Biochemist: The target is the Rho-GAP domain of human Bargin: VSLATHLQELGREIALPIEACVMMLLSEGMKEEGLFRLAAGASVLKRLKQTMASDPHSLEEFCSDPHAVAGALKSYLRELPEPLMTFDLYDDWMRAASLKEPGARLQALQEVCSRLPPENLSNLRYLMKFLARLAEEQEVNKMTPSNIAIVLGPNLLWPPEKEGDQAQLDAASVSSIQVVGVVEALIQSADTLF

The starting minibinder is: QSRLMRILRSLLEDVAEELEGEPDYFGPISLEGLVEMMEFLKELVKKVASGEISSEEAKKQIREEIRKKFPGNGRAAVNYFISVYQ

Structure prediction before any mutation:
């Protein structure tokens, strides 16, 4: 189910799986070492994903493992039909993040953000502000903006499908490195951008 | 979905399962190391697809290269590649 359809059907500004996971993690996960980097047990994660699909409001009642909740959030983001940061802006994100001068890069990233559909912008803002707060606790949780970008980047932006085995493999590889840089910059500048 | 992507994802998922339970030292994962590993994986998956090497030999080589390039951080590196090649 697309982000827009989910939000429209439930009358929400923030996707229920995103909001439920972030609220739990703000409450119980901010000081967990390696949040988003460590994996939860496979059976716990599978059960949590099933619960999130049917009743996301019950996440706190059924799971006290922040690593499982973080894994479920990553899974939700990756399983969207289109990345949160959208296919339409894929090239623009990469171009903006490639600028060497920090002021110009920030301005370009702001411009790309302004072109997101409102639903995508609201959810990206919510997520990026949360991740910036997580990074403020990096002395305890070990999750620097760089570490967060590596583990979350592939779930926030990936290339549109290409024809050809080699072309698809090349596109995935190239984009993954560039996406890390984009997401790291968004986290570092979240208070300014959002 | 491309055949090379399917083969690579399967190999990486098996390696991730084999590494389950190993510690993570939360060390940095360099972008240069990721680039080098992805070039290695692209060449390796072609050898599997052509029949030059078996899946079991490929997984062995992946484990050895992960240990070499990402000592103490191999689980995180493999999970990153699984996310990339989904």
């Amino acid at each position: 189910v697309s982000l827009a359809t989910h939000l429209q059907e439930l009358g929400r500004e923030i996707a229920l799986p995103i909001e439920a996971c972030v609220m739990m993690l703000l409450s119980e996960g901010m000081k967990e070492e390696g949040l988003f980097r460590l994996a939860a047990g496979a059976s716990v994660l599978k059960r949590l994903k099933q619960t999130m699909a049917s009743d996301p409001h019950s996440l706190e009642e059924f799971c006290s493992d922040p690593h499982a909740v973080a894994g479920a959030l990553k899974s939700y983001l990756r399983e969207l039909p289109e990345p949160l940061m959208t296919f339409d802006l894929y090239d623009d994100w990469m171009r903006a993040a490639s600028l060497k001068e920090p002021g110009a890069r920030l301005q370009a990233l702001q411009e790309v953000c302004s072109r997101l559909p409102p639903e995508n912008l609201s959810n990206l803002r919510y997520l990026m502000k949360f991740l910036a707060r997580l990074a403020e606790e990096q002395e305890v949780n070990k999750m620097t903006p760089s570490n967060i970008a590596i583990v979350l980047g592939p779930n926030l932006l990936w290339p549109p499908e290409k024809e050809g085995d080699q072309a698809q493999l090349d596109a995935a590889s190239v984009s993954s490195i560039q996406v890390v840089g984009v997401v790291e910059a968004l986290i570092q500048s979240a208070d300014t951008l959002f | 979905q491309s055949r090379l992507m399917r083969i690579l994802r399967s190999l990486l998922e098996d390696v991730a399962e084999e590494l389950e339970g190993e510690p993570d030292y939360f060390g940095p994962i360099s972008l240069e190391g990721l680039v080098e590993m992805m070039e290695f994986l692209k060449e390796l998956v072609k050898k599997v697809a052509s029949g030059e090497i078996s899946s079991e030999e490929a997984k062995k080589q992946i484990r050895e290269e992960i240990r070499k390039k990402f000592p103490g951080n191999g689980r995180a590196a493999v999970n990153y590649f699984i996310s990339v090649y989904q």

Structural biologist: All structures and binding effects here are computed and would need experiments to confirm them.

Biochemist: Consider the binder changes Arg3 to Lys, Gly27 to Trp, Met38 to Trp and Tyr80 to Ala. Met38 lies against target Ser173 and Ile177, while Tyr80 covers target Ile150 and Pro154 and hydrogen-bonds to Ser176. Does this raise, lower or preserve binding?

Structural biologist: It lowers predicted binding sharply. Lys3 and Trp27 keep their backbone hydrogen bonds, and Trp38 adds a bond to target Ser176, but Ala80 hardly reaches the surface. The lost ring is a likely cause, though Trp38 could contribute. The starting sequence remains the template for further changes.

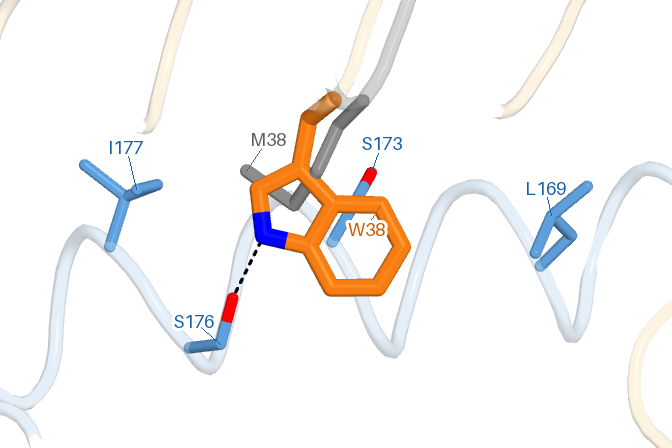
Met38 to Trp near target Leu169, Ser173, Ser176 and Ile177, with the old side chain gray, the new one orange and target residues blue. These views use one predicted model apiece and draw its polar contacts as dashes; the text counts only contacts that most of the models share.

Biochemist: Is a design with Leu4 to Arg, Met5 to Ala, Asn73 to Gln and Ser83 to Asp worth pursuing? On the target, the first two touch Leu169, the third Arg37 and the fourth Pro154.

Structural biologist: Not for binding, which is predicted to stay about level. Asp83 forms a salt bridge with target Lys74 and Arg4 hydrogen-bonds to target Gln166, but Ala5 and Gln73 lose most contact. Gains and losses may cancel.

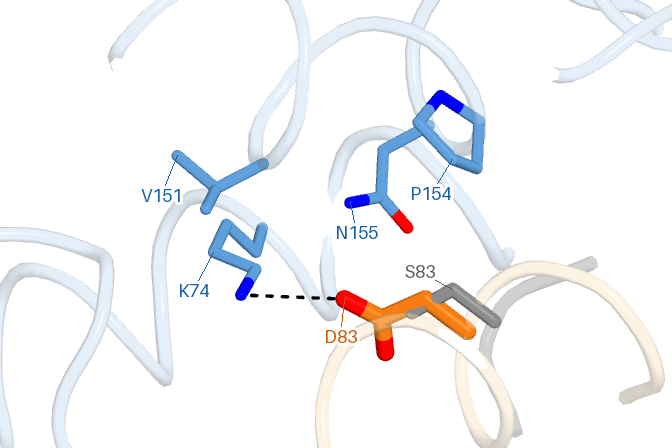
Ser83 to Asp near target Lys74 and Pro154.

Biochemist: Should I expect Leu31 to Asp, Ser83 to Tyr and Tyr85 to Met to boost binding? Leu31 touches target Val180, and Tyr85 meets target Leu169, Ala172 and Ser173.

Structural biologist: No, expect little change. Tyr83 spreads across target Lys74, Arg78, Pro154 and Asn155, perhaps compensating for Met85, which retains only target Leu169.

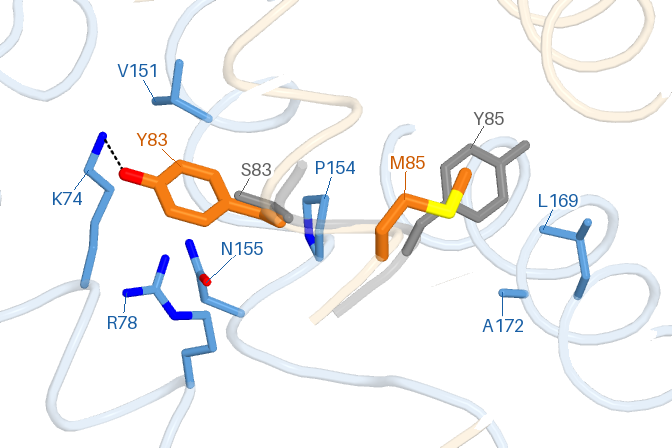
Ser83 to Tyr and Tyr85 to Met near target Lys74, Pro154 and Leu169.

Biochemist: Does combining Leu4 to Arg, Leu19 to Phe, Gly33 to Ala and Ser83 to Asp enhance binding? Leu4 rests on target Asp165 and Leu169; Leu19 and Gly33 have no lasting target contact.

Structural biologist: No, modelled binding is essentially unaltered. The bonds to target Gln166 and Lys74 reappear, while Phe19 and Ala33 stay off the interface. Such polar pairs may gain little because water competes for them.

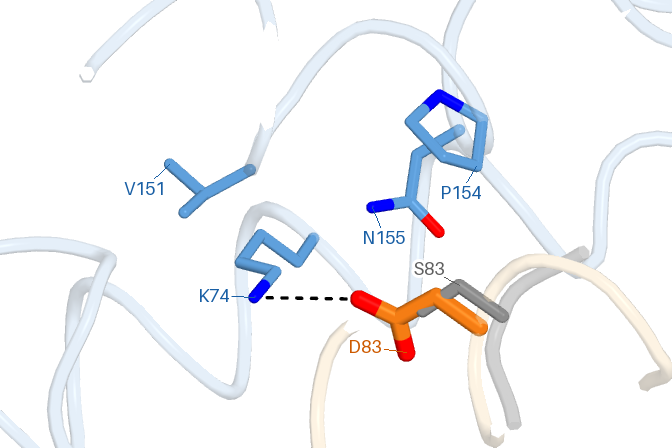
Ser83 to Asp beside target Lys74, Val151, Pro154 and Asn155.

Biochemist: What is the effect of Leu4 to Tyr, Asp24 to Trp and Phe26 to Tyr? In the binder's loop, Asp24 pairs with target Arg37, and Phe26 lies on target Glu33, Gly34, Leu38 and Lys142.

Structural biologist: Negative, by prediction. Tyr4 keeps similar contacts, and Tyr26 hydrogen-bonds to target Glu33 but leaves Leu38. Trp24 still touches target Arg37 without complementing its charge, which may contribute.

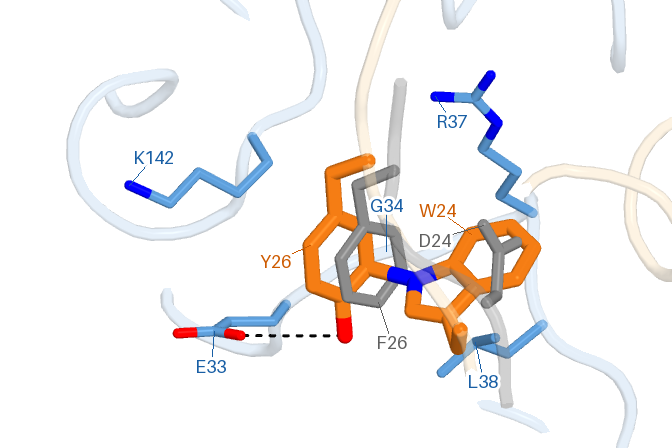
Phe26 to Tyr and Asp24 to Trp near target Glu33, Arg37 and Leu38.

Biochemist: Consider Ser10 to Ala, Phe26 to Leu, Ala58 to Gly and Ser83 to Asp. Only Phe26 and Ser83 touch the target, around Leu38 and Pro154 respectively. Does binding rise, fall or hold?

Structural biologist: It rises in the prediction, and this design becomes the template. Leu26 keeps the ring's partners and adds target Arg37, so a branched side chain may fit that loop better. Asp83 touches target Pro154 without a salt bridge. No single change can take the credit.

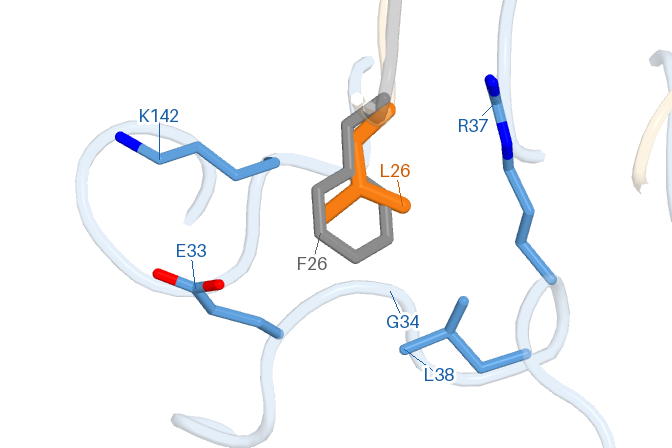
Phe26 to Leu among target Glu33, Gly34, Arg37, Leu38 and Lys142.

Biochemist: Are Met38 to His, Tyr80 to Trp and Val84 to Leu worth pursuing together? Met38 touches target Ser173 and Ile177; the other two share target Pro154 and Ser176.

Structural biologist: No, the design is predicted to bind worse. Trp80 hydrogen-bonds to the backbone of target Ile150, but His38 loses target Ile177, Leu84 loses target Pro154, and neighbouring Tyr85 loses its bond to target Ser173. Extra bulk may unsettle this helix's fit.

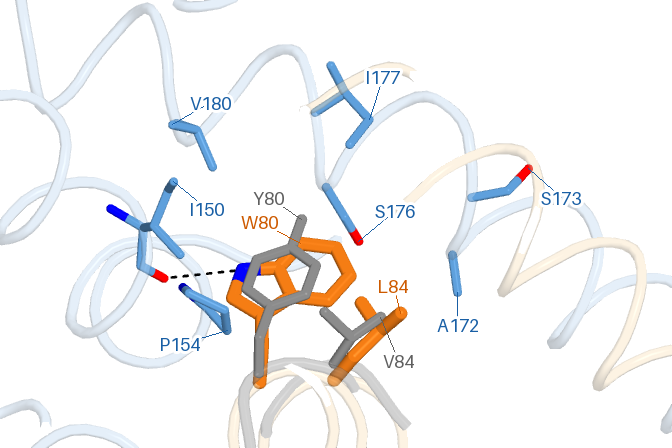
Tyr80 to Trp and Val84 to Leu near target Ile150, Pro154 and Ser176.

Biochemist: Should I expect a boost from Leu4 to Tyr, Ile29 to Met, Lys42 to Tyr and Asn73 to Glu? Ile29 touches target Ile150, and Lys42 pairs with target Asp170.

Structural biologist: No, expect similar binding. Tyr42 trades the salt bridge for hydrogen bonds to target Gln166 and Asp170. Met29 shifts to target Arg37, which gains a salt bridge from binder Glu73 and loses that from binder Asp24. The exchanges seem to balance.

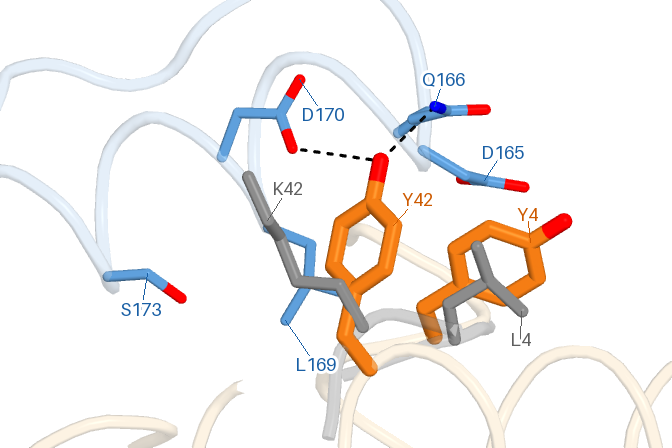
Lys42 to Tyr and Leu4 to Tyr near target Gln166, Leu169 and Asp170.

Biochemist: Do Gly27 to Asp, Met38 to Tyr and Val84 to Leu enhance binding? Their present target partners include Arg37, Ile177 and Pro154, respectively.

Structural biologist: No, computed binding hardly moves. Asp27 keeps the backbone bond to target Arg37. Tyr38 hydrogen-bonds to the target's backbone around Leu169, possibly offsetting lost packing at binder positions 38 and 84.

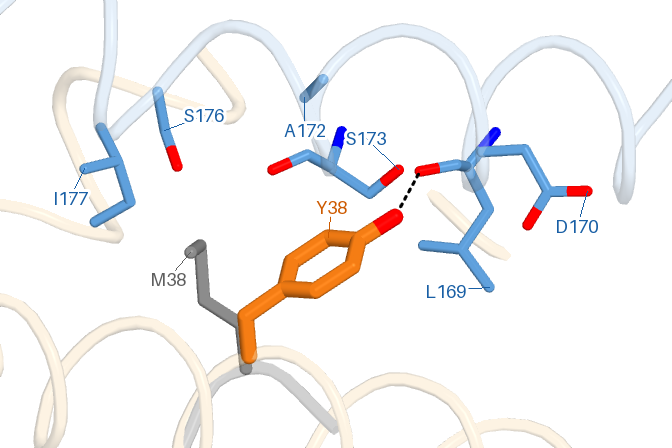
Met38 to Tyr near target Leu169, Ala172 and Ser173.

Biochemist: What is the effect of Arg3 to Gln, Asp24 to Val, Met38 to Trp and Tyr80 to Val? Their target partners include Asp165, Arg37, Ile177 and Ser176, in that order.

Structural biologist: Strongly negative, as modelled. Val24 cannot form the salt bridge, and Val80 reaches only target Ile150. Again a small residue at 80 accompanies Trp38, so missing packing and added bulk both remain plausible causes.

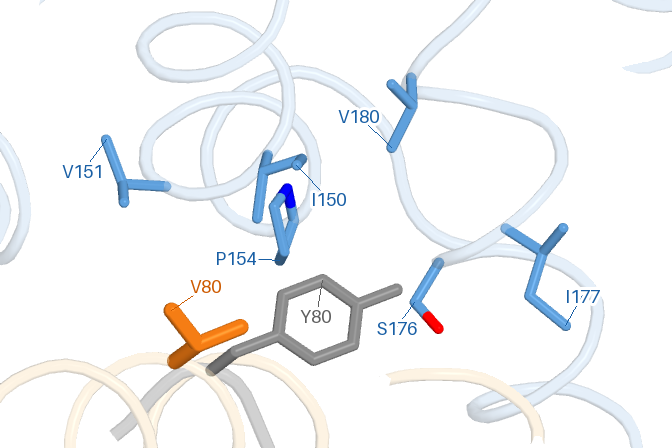
Tyr80 to Val near target Ile150, Pro154 and Ser176.

Biochemist: Consider Leu26 to Gly, Met38 to Leu, Asn73 to Gln and Tyr80 to Phe. Leu26 and Asn73 contact target Arg37, and Tyr80 hydrogen-bonds to target Ser176. Is binding raised, lowered or preserved?

Structural biologist: Roughly preserved, in the prediction. Gly26 and Gln73 only graze the target, but Leu38 keeps methionine's partners and Phe80 covers target Ile150, Pro154 and Ser176. That suggests the ring at 80 matters more than its hydroxyl.

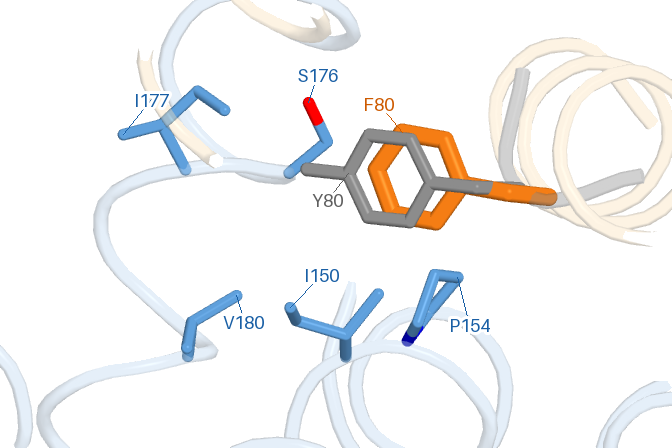
Tyr80 to Phe near target Ile150, Pro154 and Ser176.

Biochemist: Is a design with Asp24 to Trp, Gly27 to Asn and Asp83 to Leu worth pursuing? The first two engage target Arg37, and the third target Pro154.

Structural biologist: No, its predicted binding is far worse. Asn27 keeps its backbone bond and Leu83 adds one to target Arg78. However, target Arg37 loses its salt bridge, its packing with binder Leu26 and its bond to binder Asn73. That combined disruption may be responsible.

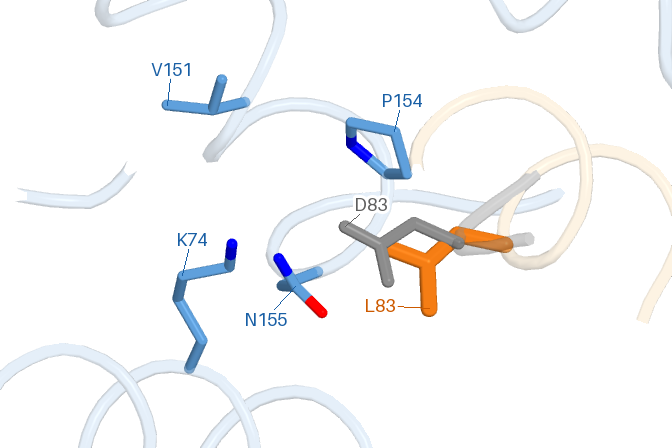
Asp83 to Leu near target Lys74 and Pro154.

Biochemist: Should I expect Met5 to Phe, Glu20 to Ala and Val35 to Gln to boost binding? Met5 touches target Gln168, Leu169 and Ala172, Val35 touches target Ile177, and Glu20 has no stable target partner.

Structural biologist: Yes, a boost is predicted, and this becomes the template. Phe5 and Gln35 keep the same partners and Ala20 gains none, so the contacts do not explain the gain.

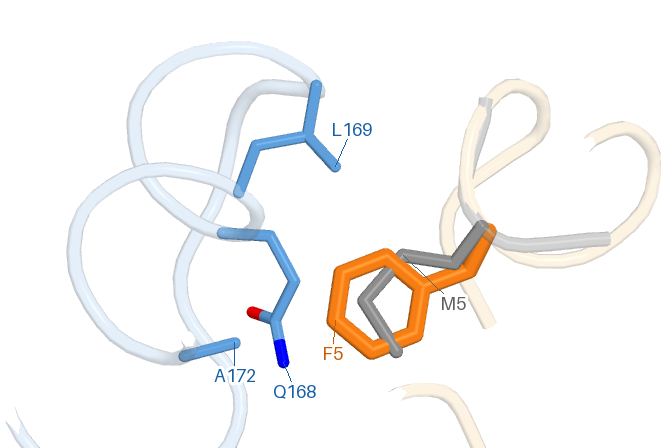
Met5 to Phe near target Gln168, Leu169 and Ala172.

Biochemist: Do Gln1 to Arg, Ile7 to Leu and Tyr80 to Phe enhance binding? Gln1 has a backbone bond with target Glu161, Ile7 is off the interface, and Tyr80 bonds to target Ser176.

Structural biologist: Yes, slightly, by prediction, making this the template. Phe80 gives up hydrogen bonding but reaches target Val180, and binder Ser2 and Leu4 gain bonds to target Gln168 and Asp165. These may outweigh placing Arg1 near the target's similarly charged Arg78.

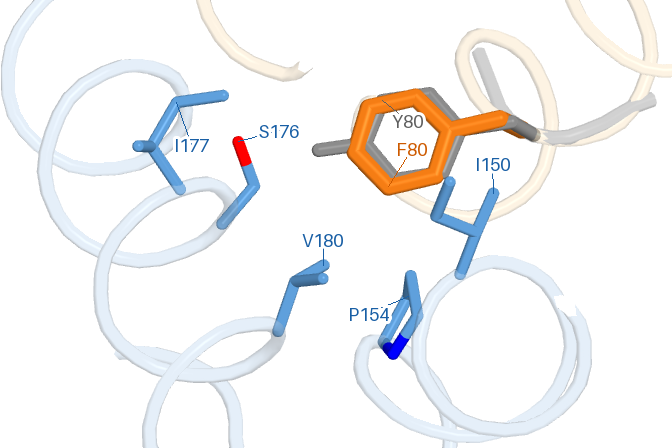
Tyr80 to Phe among target Ile150, Pro154, Ser176 and Val180.

Biochemist: What is the effect of Gln35 to Leu, Lys46 to Tyr, Val84 to Leu and Gln86 to Glu? They contact target Ile177, Gln166, Pro154 and Arg78, respectively.

Structural biologist: Negative, as computed. Tyr46 keeps its hydrogen bond, but Leu35 makes little contact and Leu84 leaves target Pro154. Glu86 pairs with target Arg78 yet approaches target Glu79, so repulsion and looser packing may both contribute.

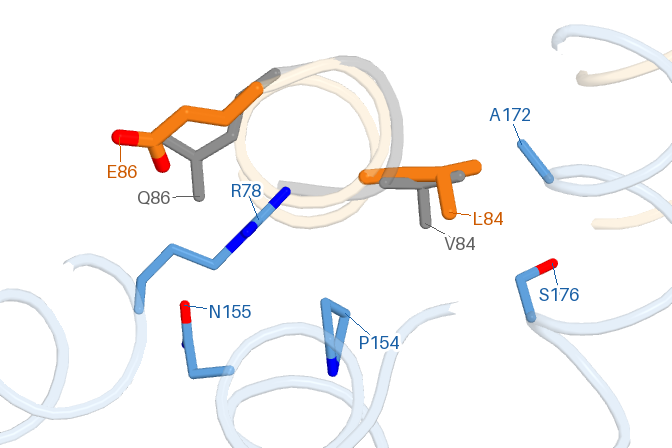
Val84 to Leu and Gln86 to Glu near target Arg78, Pro154 and Ser176.

Biochemist: Consider Ile29 to Trp, Leu31 to Met and Gln86 to Glu, now touching target Ile150, Val180 and Arg78, respectively. Does binding rise, fall or hold?

Structural biologist: Predicted binding falls steeply. Trp29 adds contact with target Arg37 and Met31 with target Ile177, but binder Asp24 loses its salt bridge and Glu86 again nears target Glu79. Loop crowding and repulsion are possible causes.

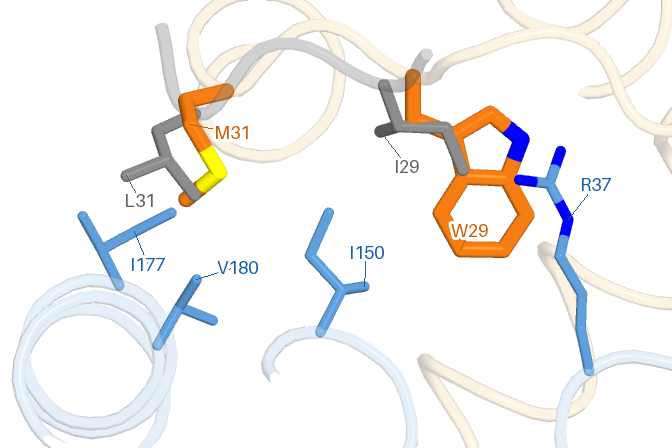
Leu31 to Met and Ile29 to Trp near target Arg37, Ile150, Ile177 and Val180.

Biochemist: Which design is best overall?

Structural biologist: The template carrying Arg1, Phe5, Leu7, Ala10, Ala20, Leu26, Gln35, Gly58, Phe80 and Asp83. It has a confidently modelled interface and is predicted to bind far better than the start: RSRLFRLLRALLEDVAEELAGEPDYLGPISLEGLQEMMEFLKELVKKVASGEISSEEGKKQIREEIRKKFPGNGRAAVNFFIDVYQ

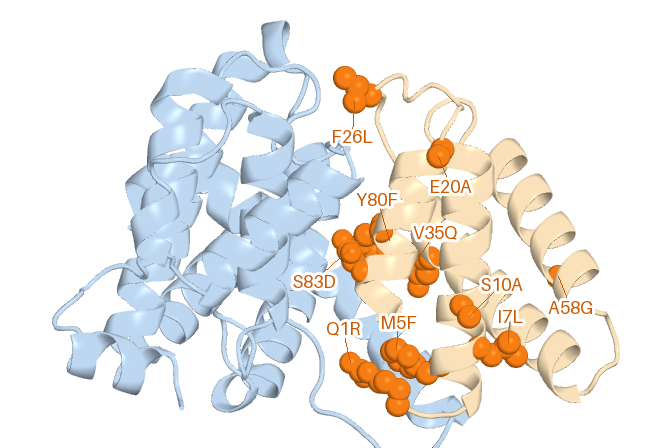
The final complex, with the target pale blue, the binder pale orange and side chains that differ from the start as orange spheres.

Biochemist: What does this target want from a binder?

Structural biologist: The predictions favor Phe or Tyr at binder position 80, over target Ile150, Pro154 and Ser176. Around it, binder Ile29, Leu31, Val84, Tyr85 and Met or Leu at 38 supply hydrophobic packing. Binder Asp24, Leu26 and the backbone at 27 suit the target's Arg37 loop, while the binder's first residues hydrogen-bond around target Asp165.

The predictions disfavor designs that replace Asp24, pair a small residue at 80 with Trp38, put Trp at 29 or 80, or put Glu at 86, and extra salt bridges bring no reliable gain. Because the changes come in groups, each preference remains an inference.